Scientist: The target is a bacterial protein, a putative toxin-antitoxin system toxin component of the PIN family.

Its sequence is: MLRAVLDANVYVSAIIQPAGTPGRLIERFLRNASFEVVLSPSIVDEVLRALAYRKVRKLLRGADAQLWLEDIVVLADVVADTQLSAVCDDPDDDKFLAAALEGRASHVVTGDRRFLAVGEHAGVEIVTPRAFLNLLGP

The starting minibinder is: MTFFELLKEVGRLIKQIPPEEWYEAVQVIPDVKGFSAEERREFLEELREFVAEYGLTSAKVFKRHFREAKRRVEARRQ

In silico complex, binder last:
Amino acid sequence: MLRAVLDANVYVSAIIQPAGTPGRLIERFLRNASFEVVLSPSIVDEVLRALAYRKVRKLLRGADAQLWLEDIVVLADVVADTQLSAVCDDPDDDKFLAAALEGRASHVVTGDRRFLAVGEHAGVEIVTPRAFLNLLGP
Amino acid sequence: MTFFELLKEVGRLIKQIPPEEWYEAVQVIPDVKGFSAEERREFLEELREFVAEYGLTSAKVFKRHFREAKRRVEARRQ
Repeated sequence: MLRAVLDANVYVSAIIQPAGTPGRLIERFLRNASFEVVLSPSIVDEVLRALAYRKVRKLLRGADAQLWLEDIVVLADVVADTQLSAVCDDPDDDKFLAAALEGRASHVVTGDRRFLAVGEHAGVEIVTPRAFLNLLGP
Repeated sequence: MTFFELLKEVGRLIKQIPPEEWYEAVQVIPDVKGFSAEERREFLEELREFVAEYGLTSAKVFKRHFREAKRRVEARRQ
């Protein structure tokens, strides 16, 4: 079974637009157990901060973002924060690779072109949400 | 015990049941969101005791144990 770390924006996009590709990934995780999600406390904190932005809260249209994230956290494999530095141009992205290594994930899923440009690190492939959804199949 | 720590431990129990039932099982977790740190620890102990004594085969069984553990913790507030 594939194991993946999702970029914080994948979670935000999923709840805002459930029918989009990020939303379909979360549904495949929650309802079908089609892949395993790896998280870390630092990633959870970033997602919570992103969901608290006023612009994001307006887009939620009454969706209970906290309850939704709690369901994800319950079912995910939450691994310890570890140090990994100077891999990505943006140091904030290093934590996603660190979680993937700690949790033995094969993929990091992101829409960020700068993060995608890393391509691969230590056997961890960095792919788009669409590319990863295609790997899971129908 | 923080709520996050409780989520992790409850998640380990939920993963013992068939994967297609996990989403149903998680729906009861908000019912204990108001517990204090001490109440969360007590709740987890009670929940584990129910699982150990009666088993854990389905979301229905999980929800039954969850609600019984919750009731026991709430009864101690008296």

All structures and binding effects discussed here are inferred by computation, not observed in experiments.

What happens when the binder's tyrosine 23 changes to lysine?

Colleague: Tyr23, in the binder's second helix, rests against the target's Leu30, Arg31 and Asp71. The mutation is predicted to be deleterious, and the variant has no reliable modelled position on the target. A slender, charged lysine probably cannot replace the broad packing surface of the ring.

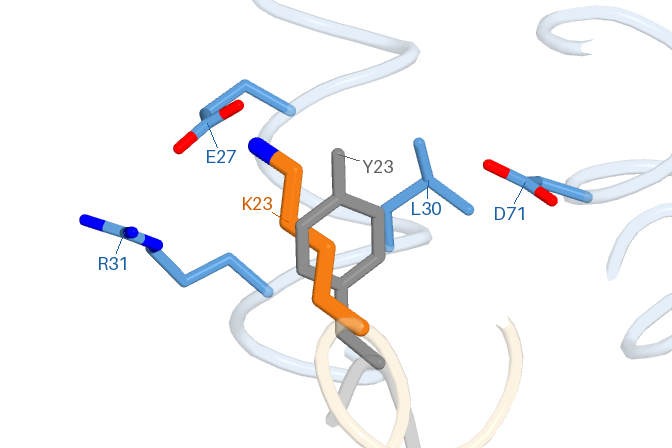
Tyrosine 23 to lysine, with the old side chain in gray, the new one in orange, and target residues Glu27, Leu30, Arg31 and Asp71 in blue. Each close-up shows one of several predicted models, with close polar atoms joined by dashes; the description keeps to bonds found in a majority of the models.

Scientist: What about leucine 7 to tyrosine, in the binder's first helix?

Colleague: Leu7 lies against a target helix at Glu70, Val73 and Val74. This variant ranks lower than the starting design. Its placement is uncertain, but a long aromatic side chain with a polar tip may fit poorly beside the two valines.

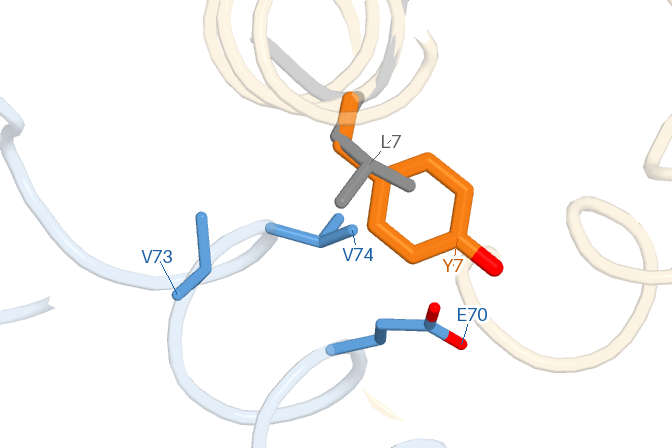
Leucine 7 to tyrosine, beside target residues Glu70, Val73 and Val74.

Scientist: And leucine 7 to alanine, facing those same three target residues?

Colleague: That is far inferior to the starting design by the score, and no dependable binding arrangement emerges. Alanine removes most of the side chain, presumably leaving the target's valines uncovered. Together with the tyrosine result, this suggests that leucine's size and shape both matter.

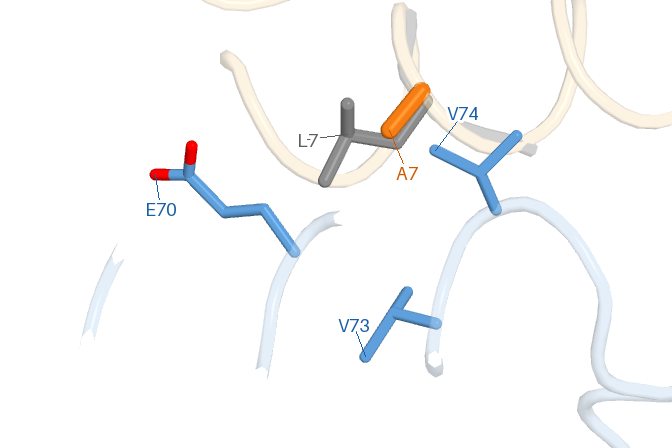
Leucine 7 to alanine, overlaid on the earlier design's pose, with target residues Glu70, Val73 and Val74.

Scientist: How does valine 26 to arginine fare?

Colleague: Val26, in the binder's second helix, touches the target's Asp71, Val74 and Leu75. The mutation is predicted to be neutral, so the starting design stays. Arg26 still meets Asp71 and Val74 and forms a salt bridge with Asp71, but no longer touches Leu75. The binder's Tyr23 also gains a hydrogen bond to target Arg31. The polar gains may roughly offset the lost packing.

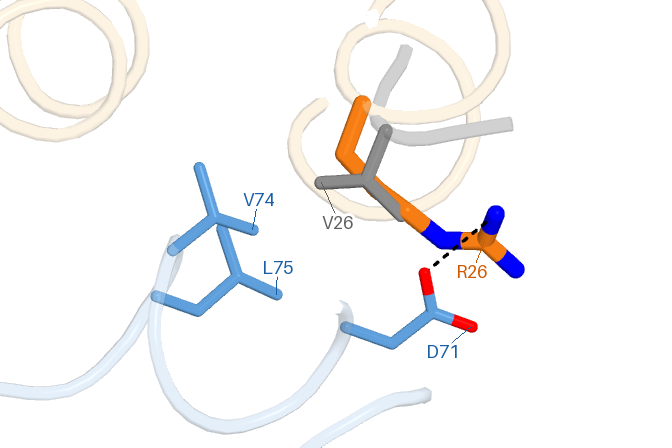
Valine 26 to arginine, near target residues Asp71, Val74 and Leu75.

Scientist: What does tyrosine 23 to arginine do?

Colleague: It replaces the ring that covers the target's Leu30, Arg31 and Asp71, and the modelled interaction gets weaker than in the starting design. The new contacts cannot be assigned with confidence. Like lysine, arginine would bring positive charge toward Arg31, which may add to the cost of losing the ring.

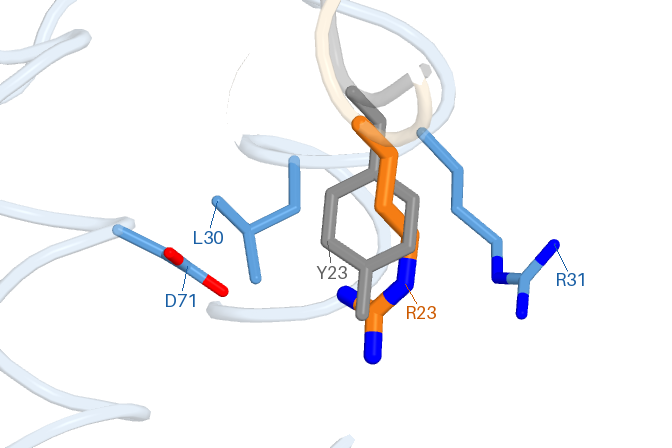
Tyrosine 23 to arginine, with target residues Leu30, Arg31 and Asp71.

Scientist: Suppose the mutation is lysine 33 to leucine.

Colleague: Lys33 sits in a binder loop and forms a salt bridge with the target's Glu70. The variant ranks below the starting design and has no clear docking position. Leucine cannot pair with a carboxylate, so leaving Glu70 without a positive partner is a plausible cause.

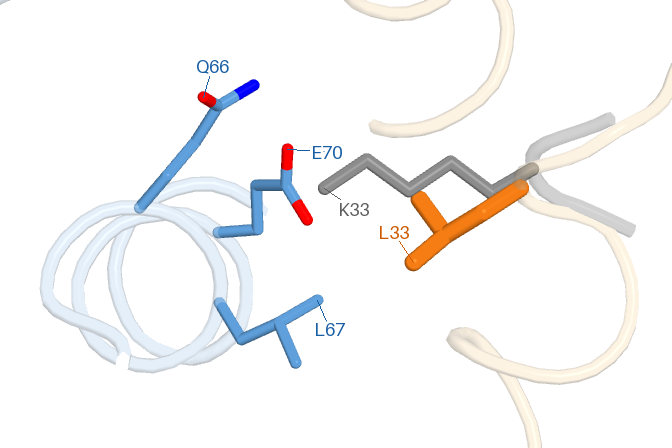
Lysine 33 to leucine, near target residues Gln66, Leu67 and Glu70.

Scientist: What comes of glycine 11 to methionine?

Colleague: Gly11, in the binder's first helix, only grazes the target's Val74. The mutation is predicted to be severely damaging relative to the starting design, and the binder cannot be placed reliably. Glycine's lack of a side chain may be what lets this helix approach the target so closely.

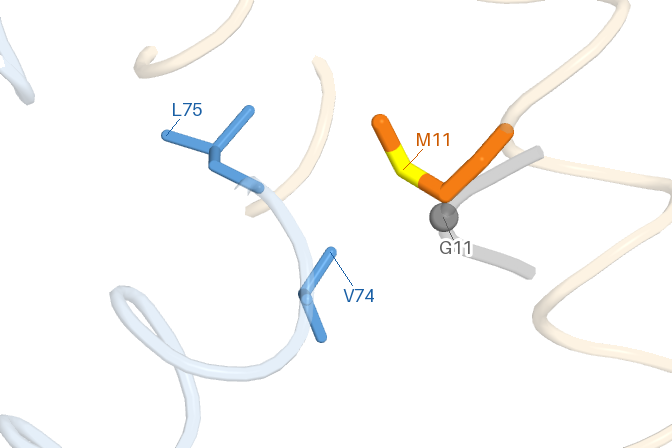
Glycine 11 to methionine, beside target residues Val74 and Leu75.

Scientist: How about tyrosine 23 to asparagine together with valine 26 to lysine?

Colleague: Both sit in the second helix and touch the target's Asp71. Tyr23 also meets its Leu30 and Arg31, and Val26 its Val74 and Leu75. The pair ranks far lower than the starting design, with no trustworthy bound arrangement. Two polar replacements probably strip away too much packing surface, though the loss cannot be divided between them.

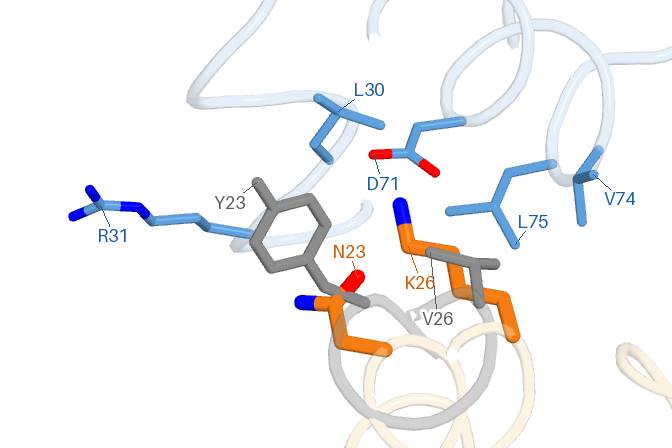
Tyrosine 23 to asparagine and valine 26 to lysine, with target residues Leu30, Arg31, Asp71, Val74 and Leu75.

Scientist: And phenylalanine 4 to methionine?

Colleague: Phe4, early in the binder's first helix, contacts the target's Val73 and its strand residue Val78. Methionine is predicted to be tolerated, ranking about level with the starting design, which is retained. Met4 touches target Val44 and Val73, while the binder's Lys8 gains a hydrogen bond to the backbone of Val78. A flexible hydrophobic chain seems able to serve this valine patch about as well as the ring.

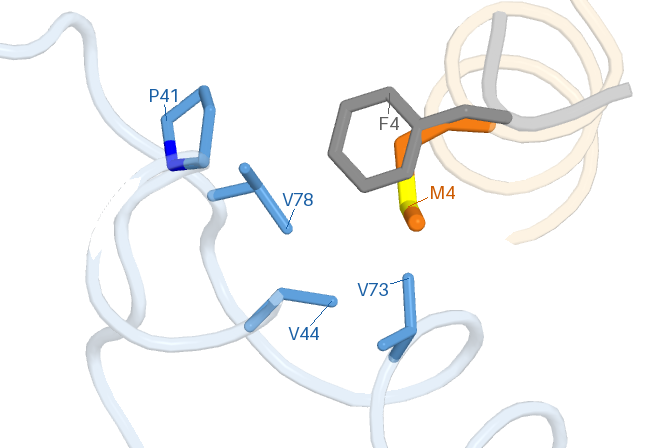
Phenylalanine 4 to methionine, among target residues Pro41, Val44, Val73 and Val78.

Scientist: What is the prediction for glycine 11 to isoleucine, where the binder just brushes target Val74?

Colleague: The modelled interaction gets much weaker than in the starting design, and the geometry of the complex is unresolved. Branched isoleucine and flexible methionine both do badly here, which points to a shortage of room.

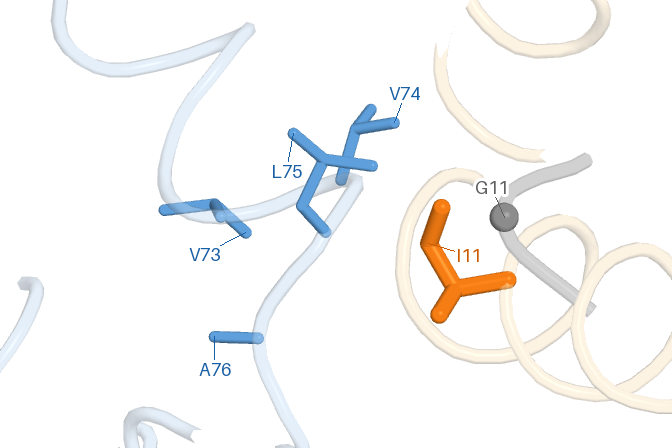
Glycine 11 to isoleucine, with target residues Val73, Val74, Leu75 and Ala76.

Scientist: What about phenylalanine 3 to arginine?

Colleague: Phe3, in the binder's first helix, leans on the target's Glu70. The mutation is predicted to be beneficial, and this variant becomes the best design so far. Arg3 keeps that packing and adds a salt bridge to Glu70, while the binder's Lys33 loses its own. Arginine likely suits an acidic neighbour better because it supplies both contact surface and opposite charge.

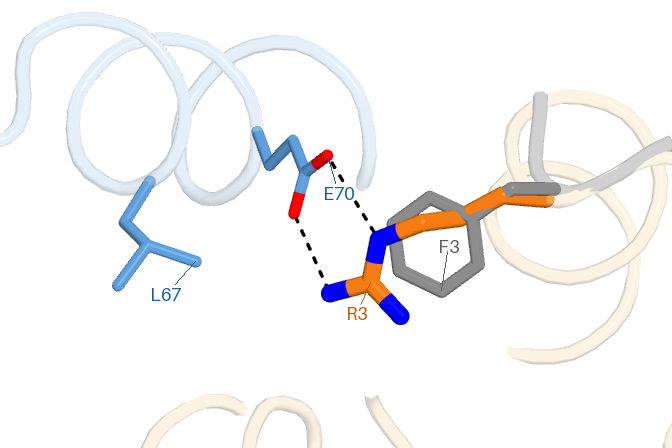
Phenylalanine 3 to arginine, beside target residues Leu67 and Glu70.

Scientist: With Arg3 in place, how does lysine 8 to glutamine compare?

Colleague: Lys8, also in the first helix, lies against the target's Val78. The variant is superior by the score, so Gln8 is carried forward with Arg3. Glutamine touches the same valine, so the contacts do not explain the gain. An uncharged side chain may simply be easier to accommodate beside a hydrophobic residue.

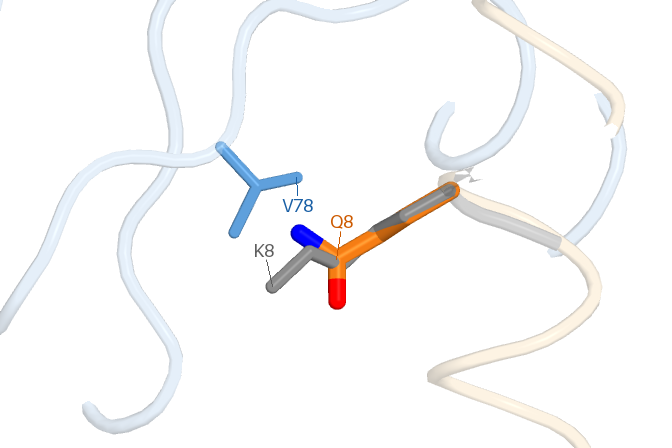
Lysine 8 to glutamine, next to target residue Val78.

Scientist: What happens with tyrosine 23 to alanine?

Colleague: In the best design so far, Tyr23 covers the target's Leu30 and Arg31. The alanine variant ranks lower and is set aside. Ala23 hardly reaches either residue, and the binder's Val26 loses contact with target Val74. The ring may therefore help seat the second helix as well as making its own contacts.

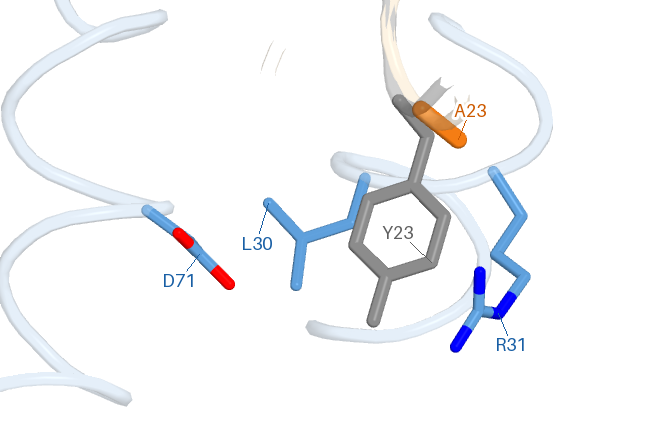
Tyrosine 23 to alanine, with target residues Leu30, Arg31 and Asp71.

Scientist: And phenylalanine 4 to tyrosine?

Colleague: Here Phe4 nestles among the target's Val44, Val73 and Val78. Adding the hydroxyl is predicted to be deleterious, so phenylalanine stays. Tyr4 keeps only the Val44 contact. A polar tip is probably awkward in this nonpolar patch, which fits with methionine being tolerated earlier.

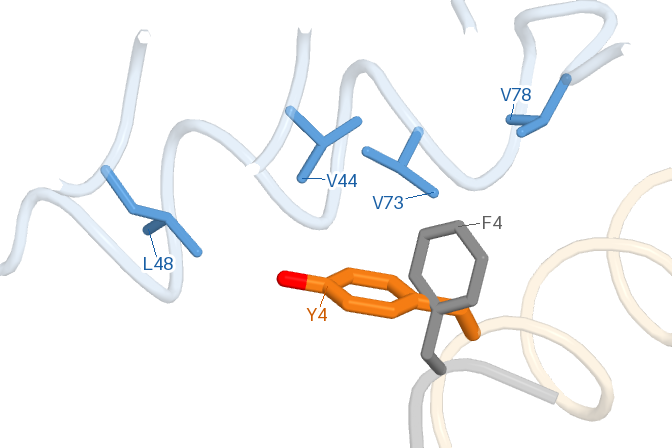
Phenylalanine 4 to tyrosine, among target residues Val44, Leu48, Val73 and Val78.

Scientist: What about combining isoleucine 29 to valine with lysine 60 to glutamate?

Colleague: Ile29, in the binder's second helix, contacts target Val74, while Lys60, in its fourth helix, has no consistent contact with the target. The combination is predicted to be advantageous, and both mutations join the best design so far. Val29 only skims Val74, Glu60 has no steady target partner either, and the binder's Val26 loses its contact with target Leu75. These contacts do not account for the improvement, and neither mutation can be credited alone.

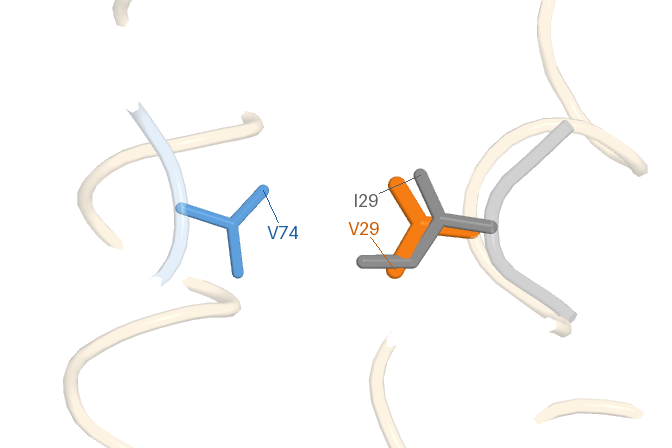
Isoleucine 29 to valine, beside target residue Val74.

Scientist: On that background, what does tyrosine 23 to arginine do?

Colleague: Tyr23 still rests on the target's Leu30 and Arg31, and its replacement ranks far below the best design so far. Arg23 touches Leu30 but puts its positive charge near Arg31. Elsewhere, binder Val26 trades target Val74 for Leu75, and binder Lys33 gains a salt bridge with target Asp64. Charge repulsion and the missing ring probably outweigh that new pairing.

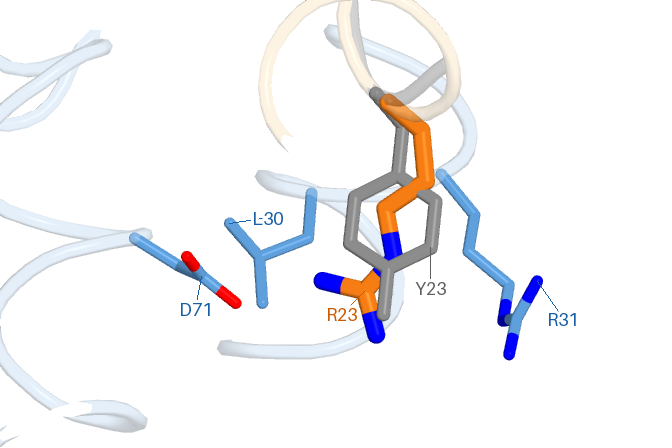
Tyrosine 23 to arginine, near target residues Leu30, Arg31 and Asp71.

Scientist: How does lysine 15 to arginine fare alongside tyrosine 23 to alanine?

Colleague: Lys15, in the binder's first helix, lies against target Leu75 and hydrogen bonds to the backbone of Leu75 and Ala76. Tyr23 meets target Leu30 and Arg31. The modelled interaction gets much weaker than in the best design so far. Arg15 bonds to the target backbone at Val74 and Ala76 and loses the Leu75 packing, while Ala23 scarcely reaches Leu30 and Arg31. Binder Val26 again switches from Val74 to Leu75. Alanine alone is unfavourable on an earlier background, so it probably contributes, but arginine's share is not isolated.

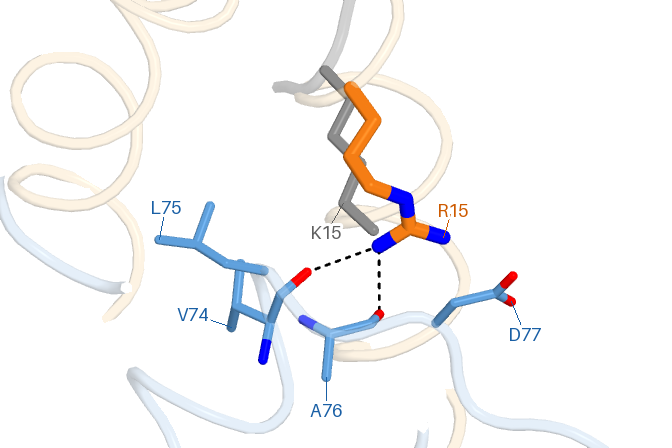
Lysine 15 to arginine, with target residues Val74, Leu75, Ala76 and Asp77.

Scientist: And glycine 11 to phenylalanine with valine 26 to arginine?

Colleague: Gly11 makes only glancing contact with the target's Val74, and Val26 sits against its Asp71 and Val74. By the score, this variant is far inferior to the best design so far, and its placement is unreliable. Arg26 alone is neutral in the starting design, whereas both other bulky replacements for Gly11 rank far lower. Crowding by Phe11 is thus the likelier cause, although this pair does not prove it.

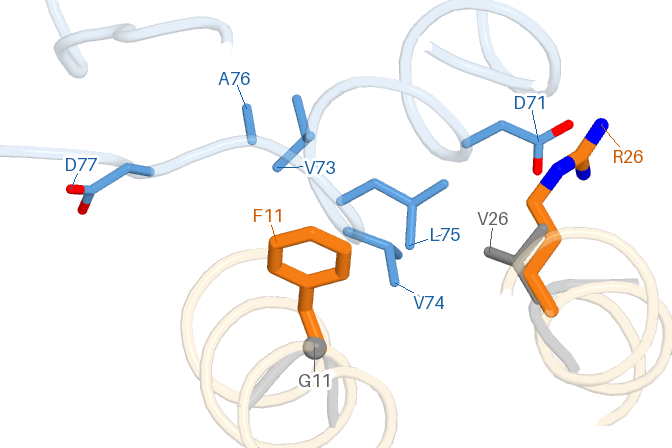
Glycine 11 to phenylalanine and valine 26 to arginine, overlaid on the earlier design's pose, with target residues Asp71, Val73, Val74, Leu75, Ala76 and Asp77.

Scientist: Which design ranks highest overall?

Colleague: The one combining phenylalanine 3 to arginine, lysine 8 to glutamine, isoleucine 29 to valine and lysine 60 to glutamate. It ranks far higher than the starting design, and its interface is predicted with confidence.

Its sequence is: MTRFELLQEVGRLIKQIPPEEWYEAVQVVPDVKGFSAEERREFLEELREFVAEYGLTSAEVFKRHFREAKRRVEARRQ

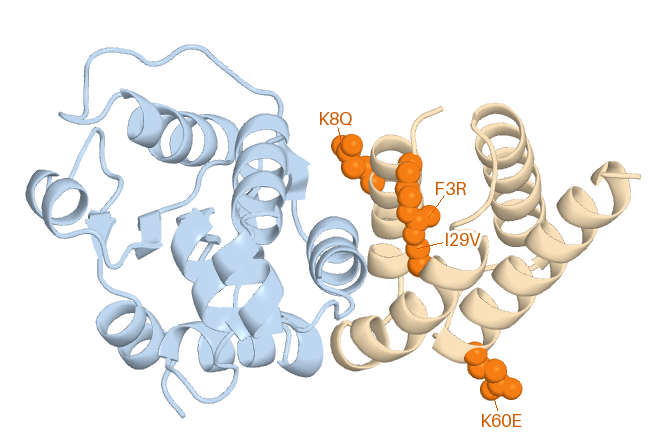
The whole final complex, with the target in pale blue, the binder in pale orange, and side chains that differ from the start as orange spheres.

Scientist: What does this target want from a binder?

Colleague: The predictions favour two binder helices covering the hydrophobic surface around the target's Val73, Val74 and Leu75. In the first helix, that means a nonpolar residue such as phenylalanine or methionine at position 4, leucine at 7, and glycine at 11, where space appears tight. Around these, they favour arginine at 3 to pair with target Glu70, and glutamine over lysine at 8, beside target Val78. Binder Lys15 supplies hydrogen bonds to the target backbone, though it is never varied alone.

In the second helix, tyrosine at 23, against target Leu30 and Arg31, outranks every replacement tried. Val26 covers target Asp71 and Val74, with arginine tolerated there in the starting design. Binder Trp22 and Pro30 touch target Leu75 and Leu67 respectively, but their alternatives are untested, and the binder's Val29 and Glu60 are supported only as a pair.

The predictions argue against bulk at binder position 11, alanine or tyrosine at 7, a hydroxyl on the ring at 4, and small or positively charged residues at 23. They also suggest that the target's Glu70 should not be left without a positive partner.